# Fitting a nanobody to a MucR family regulator

How does a binder grip a surface where charges sit beside small nonpolar patches? Charged groups need partners to replace the water they lose, while prolines and valines need side chains of matching shape. That was the problem posed by this site on a MucR family transcriptional regulator from Telmatospirillum sp.

The target sequence, possibly a single domain: APAVSIRKSVRPDAITCLECGKELSMLKRHIATDHGLSPAEYRAKWSLPSDYPMTAPDYAARRSELALKIGLGRKPTPEVAEVKVRKPRAKKKV

The starting nanobody: QVQLVESGGGLVQAGGSLRLSCAASGRTSSISRTGWFRQAPGKEREFVAAIFSIVDLTYYADSVKGRFTISRDNAKNTVYLQMNSLKPEDTAVYYCAAGGSWTARFREGDFDYWGQGTQVTVSS

The structures and effects on binding came from a prediction model, so they are presumably sensible guesses, but none was measured. Residues are numbered sequentially along each chain, without an antibody numbering scheme.

At the outset, the nanobody's CDR2 loop lay mainly along the target loop from Arg7 to Pro12. CDR3 reached target Asp51, Pro53 and the helix beginning at Pro57. Each round altered the best design so far, the working design, and was compared with it.

## The CDR2 face

The first round made the substitution Y59F in CDR2, and predicted affinity decreased. Binder Tyr59 had rested against target Pro12 and Asp58, hydrogen bonding to the aspartate. Phenylalanine kept the ring but lacked the hydroxyl, and the complex could no longer be placed reliably, suggesting that the hydrogen bond mattered.

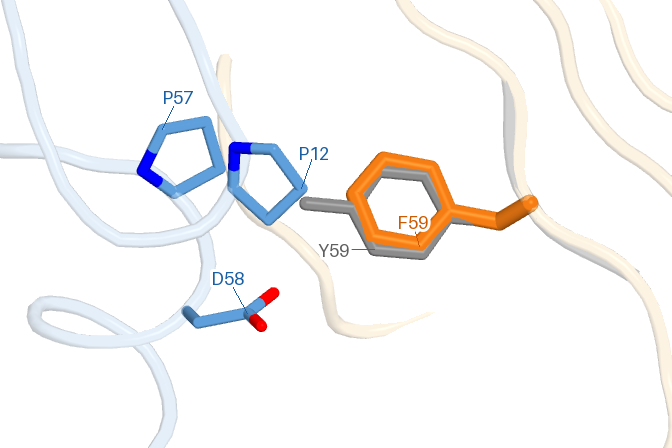
Y59F overlaid on the earlier pose near target Pro12, Pro57 and Asp58, with the old side chain gray, the new one orange and target residues blue. Here and below, any dashes link polar atoms that lie close in one sampled model; a bond that most other predictions lack is treated as absent in the text.

Next came L57I, which underperformed in silico. Binder Leu57 had lain against target Arg11 and Pro12, whereas the variant had no dependable binding orientation. Isoleucine is the same size but branches closer to the backbone, so shape was the likely difficulty.

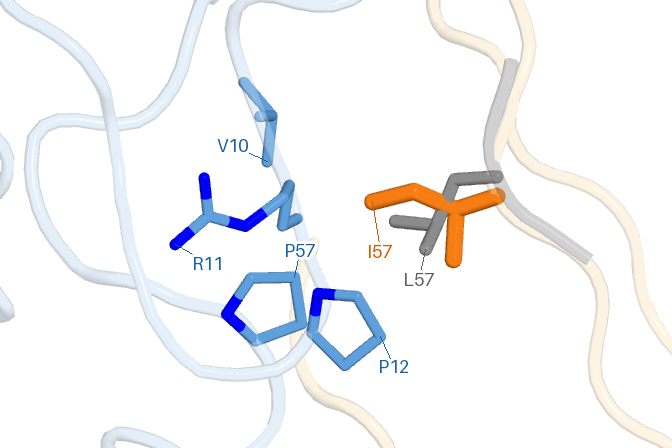
L57I beside target Val10, Arg11, Pro12 and Pro57.

With V55I, the design came out behind in the prediction. Binder Val55 had nestled against target Arg7 and Val10. An extra carbon may have crowded that spot, although the modelled complex was too uncertain to show it.

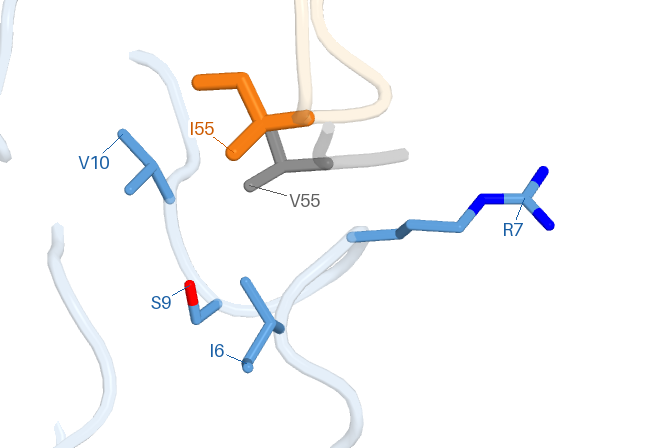
V55I near target Ile6, Arg7, Ser9 and Val10.

Round four paired V55W in CDR2 with W102L in CDR3, and predicted affinity decreased sharply. Binder Trp102 had covered target Val10, Asp51 and Pro53. The pair removed that broad ring and put another in place of the compact Val55, leaving no credible arrangement. Either change, or both, could have been responsible.

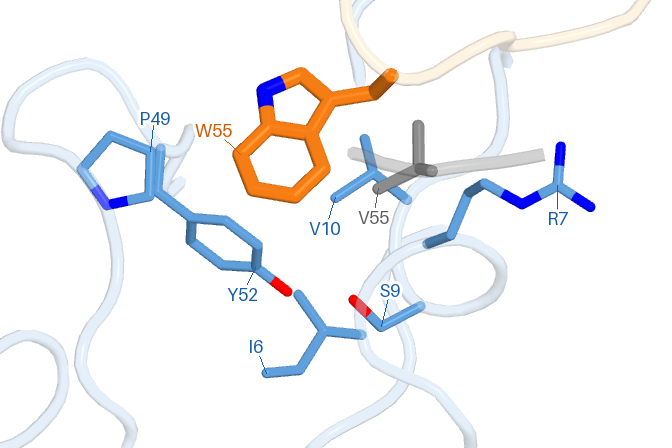
V55W among target Ile6, Arg7, Val10, Pro49 and Tyr52.

Y59R came out far behind in the prediction. Arginine could in principle pair with target Asp58, but no trustworthy complex emerged. A flexible, charged chain was probably a poor replacement for a ring that lay on target Pro12 while holding a hydroxyl in position. The starting nanobody remained the working design.

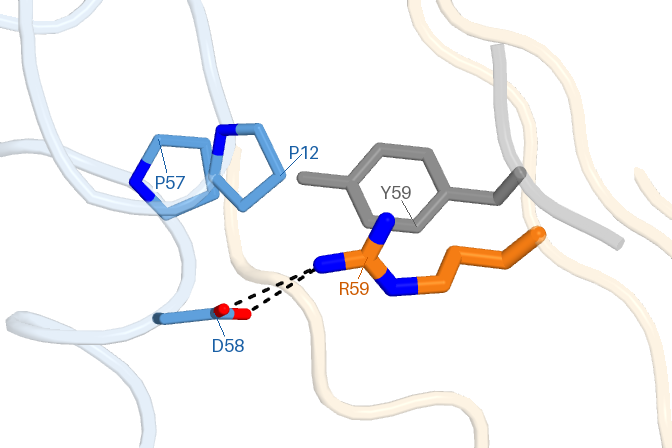
Y59R facing target Pro12, Pro57 and Asp58.

## In and beside the CDR2 and CDR3 contacts

Round six combined T58A in CDR2 with R107N in CDR3 and outperformed the starting design in silico. Neither position touched the target consistently before or after, so direct contacts did not explain the gain. The binder shifted, perhaps through altered loop shape or charge. Both substitutions entered the working design, their separate contributions unknown.

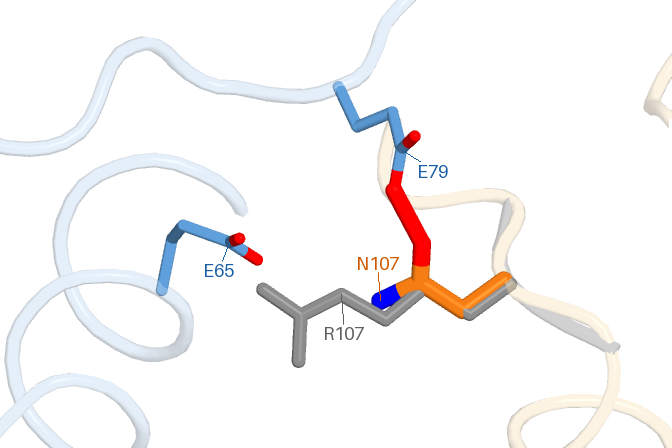
R107N with target Glu65 and Glu79, the old binder overlaid on the new pose.

L57I was then tried on this new background, where predicted affinity decreased greatly. Binder Leu57 by now leaned only on target Pro12, yet its isomer again left the binding mode unresolved. Even a modest contact apparently could depend on exact shape.

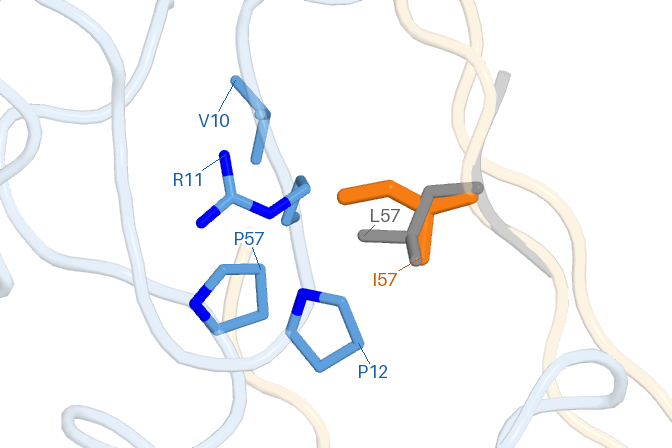
L57I overlaid on the earlier pose near target Val10, Arg11, Pro12 and Pro57.

The CDR2 substitution Y59N underperformed badly in silico. Binder Tyr59 had still been touching target Pro12 and hydrogen bonding to Asp58, and the variant found no convincing placement. Asparagine can form hydrogen bonds too, but presumably lacked the reach and flat surface of tyrosine.

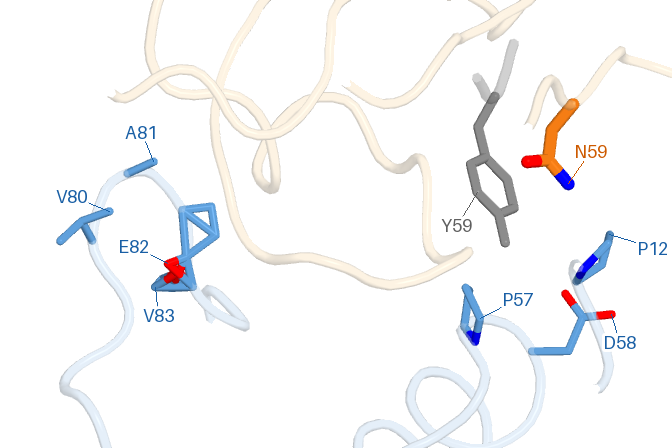
Y59N with target Pro12, Pro57, Asp58 and the stretch from Val80 to Val83.

In round nine, D56Q in CDR2 came out behind in the prediction. Binder Asp56 had formed salt bridges with target Arg7 and Lys8. In a shifted pose, glutamine preserved the packing and backbone hydrogen bond with Arg7 but lost the bridges, pointing to the negative charge as the useful feature.

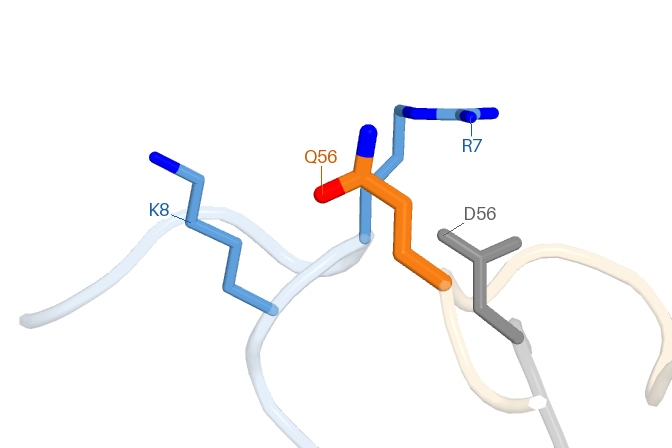
D56Q next to target Arg7 and Lys8.

Predicted affinity decreased steeply with F106I in CDR3. Binder Phe106 had made no lasting contact with the target, yet without it the model could not settle on a complex. The contacts offered no explanation, though the ring may have supported the loop from within.

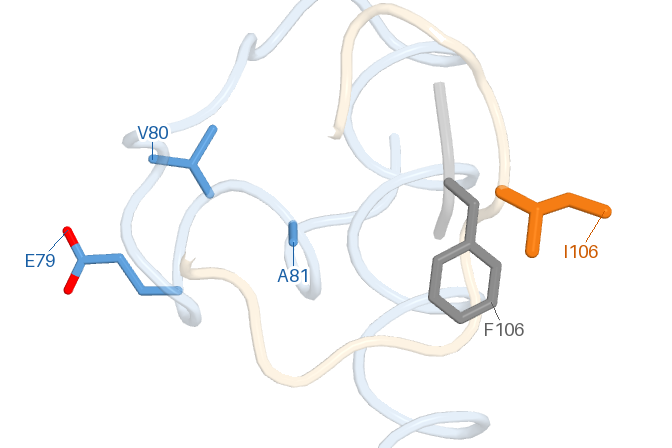
F106I with target Glu79, Val80 and Ala81.

F106V, at the same position, finished far behind in the prediction. This variant also lacked a reliable placement. Both replacements were hydrophobic, so any supporting role of binder Phe106 probably required its size or aromatic shape.

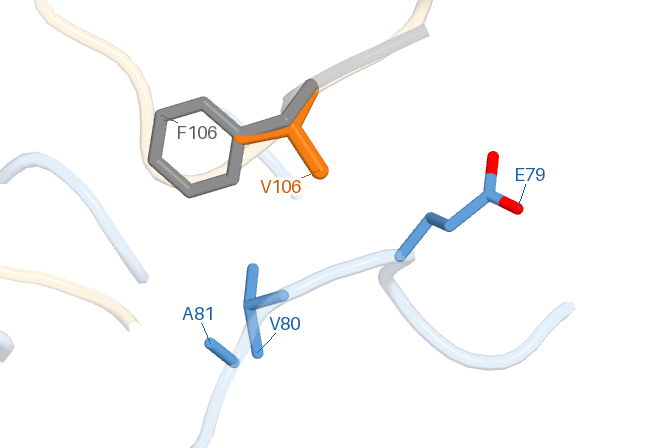
F106V overlaid on the earlier pose, with target Glu79, Val80 and Ala81.

Round twelve tested L57V, and predicted affinity decreased. Where binder Leu57 had met target Pro12, the outcome for the shorter valine was an ill-defined complex. Valine shares isoleucine's early branching, strengthening the inference that leucine's geometry suited this spot.

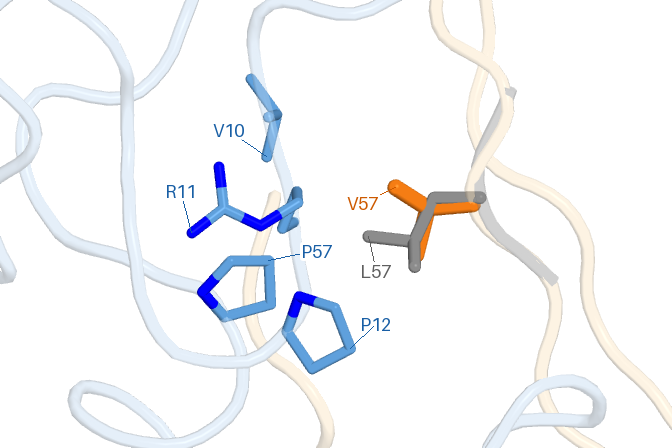
L57V overlaid on the earlier pose beside target Val10, Arg11, Pro12 and Pro57.

V55A underperformed the working design in silico. Alanine only grazed target Arg7 and Val10, against which valine had fitted. As the binder moved, its Ser32 gained a hydrogen bond to target Asp51 and its Trp102 met target Val10, while its Thr103 left target Ala60. The gains apparently did not repay the lost packing, and valine stayed.

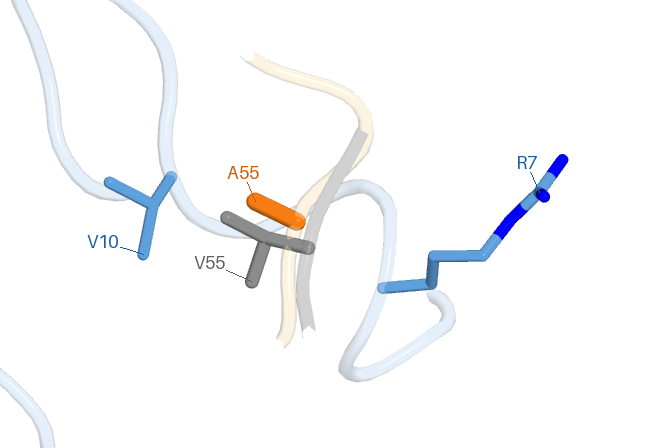
V55A near target Arg7 and Val10, the old binder overlaid on the new pose.

## Around the target's charged loops

Round fourteen introduced G100R in CDR3, and predicted affinity increased. Glycine had made no persistent contact, whereas arginine hydrogen bonded to target Ser50 and formed a salt bridge with target Asp51. The pose also adjusted, letting binder Ser32 hydrogen bond to that aspartate and binder Leu57 regain target Arg11. A long, positive side chain plausibly suited this acidic spot, and it joined the working design.

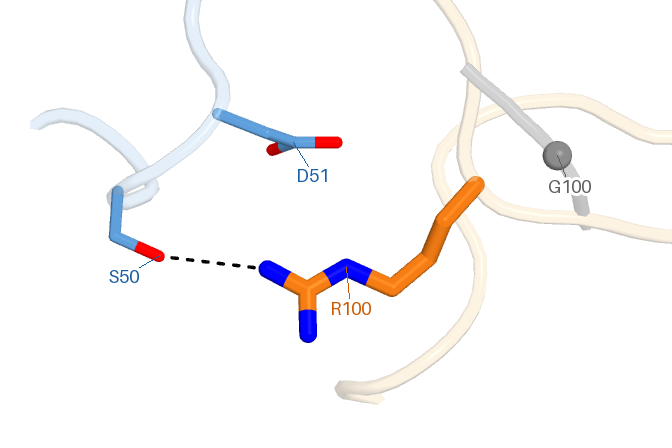
G100R beside target Ser50 and Asp51, the old binder overlaid on the new pose.

D56Y in CDR2 came out behind in the prediction. The binder shifted, and tyrosine lay against target Arg7 and Lys8, keeping the backbone hydrogen bond to Arg7. As with glutamine, the salt bridges disappeared. Added surface seemed unable to replace complementary charge.

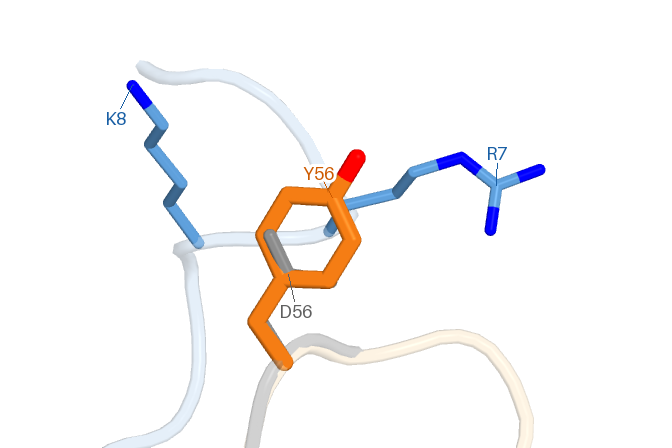
D56Y alongside target Arg7 and Lys8.

With G99N in CDR3, the design came out ahead in the prediction. Neither glycine nor asparagine engaged the target steadily, leaving no direct contact to credit. The pose changed, possibly because replacing a flexible glycine restricted the loop. The working design kept this substitution.

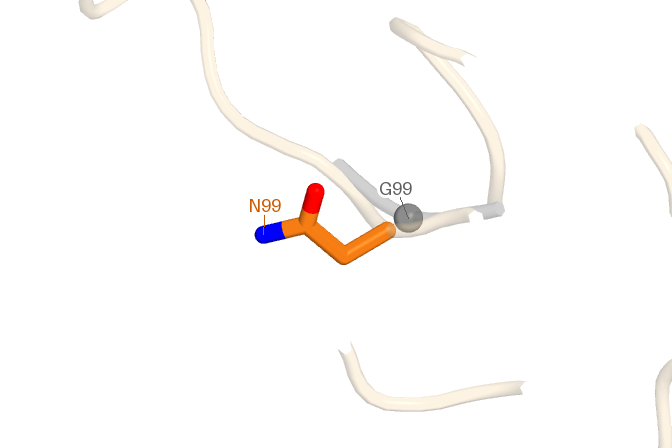
G99N, with no target residue close enough to be drawn.

Round seventeen joined L57K in CDR2 to W102M in CDR3, and the pair underperformed by a wide margin in silico. Binder Leu57 had been touching target Arg11, Pro12 and Pro57. Binder Trp102 had covered target Asp51 and Pro53, hydrogen bonding to the aspartate's side chain and backbone. The variant's placement was uncertain. Lysine may have been repelled by target Arg11, and methionine lacked the ring and its hydrogen bond donor, but the effects could not be separated. Neither change was kept.

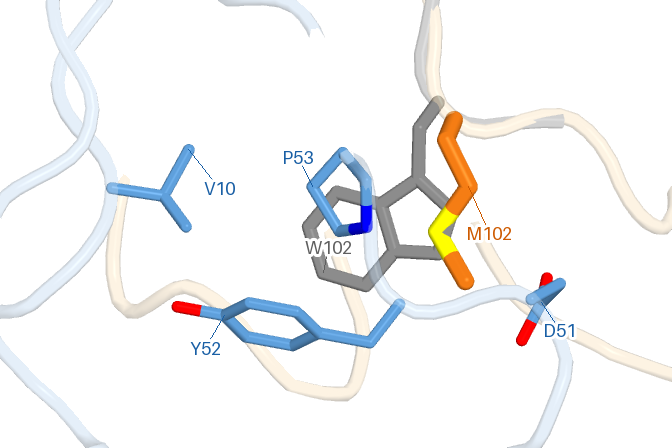
W102M overlaid on the earlier pose near target Val10, Asp51, Tyr52 and Pro53.

## The whole interface

The best design carried T58A, G99N, G100R and R107N: QVQLVESGGGLVQAGGSLRLSCAASGRTSSISRTGWFRQAPGKEREFVAAIFSIVDLAYYADSVKGRFTISRDNAKNTVYLQMNSLKPEDTAVYYCAANRSWTARFNEGDFDYWGQGTQVTVSS

It came out far ahead of the start in the prediction, although confidence in its modelled interface was only moderate.

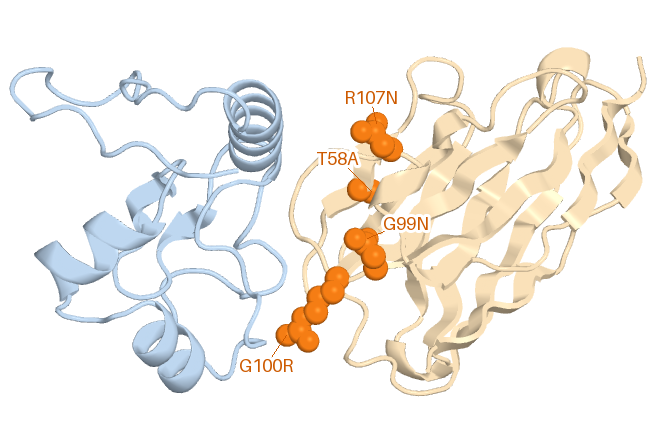
The final complex, with the target pale blue, the binder pale orange and side chains that differ from the start as orange spheres.

So what did this target want? In CDR2, the predictions favored a compact Val55 against target Arg7 and Val10, a negative Asp56 beside target Arg7, and Leu57 fitted against target Arg11, Pro12 and Pro57. Binder Tyr59 supplied both a ring for target Pro12 and a hydroxyl for target Asp58.

In CDR3, they favored a positive Arg100 reaching target Ser50 and Asp51. Binder Trp102 offered a broad ring and hydrogen bonding nearby, though it was never changed alone, and binder Thr103, Ala104 and Arg105, all untested, lined the target helix. Away from direct contact, the predictions preferred binder Phe106, Asn99, and the pair Ala58 and Asn107.

They disfavored resizing binder Val55, neutralizing Asp56, early branching at position 57, losing the hydroxyl or ring of Tyr59, and trading Phe106 for smaller branched residues. The computed gains all came from positions that had no steady hold on the target beforehand, with the contacting side chains left in place.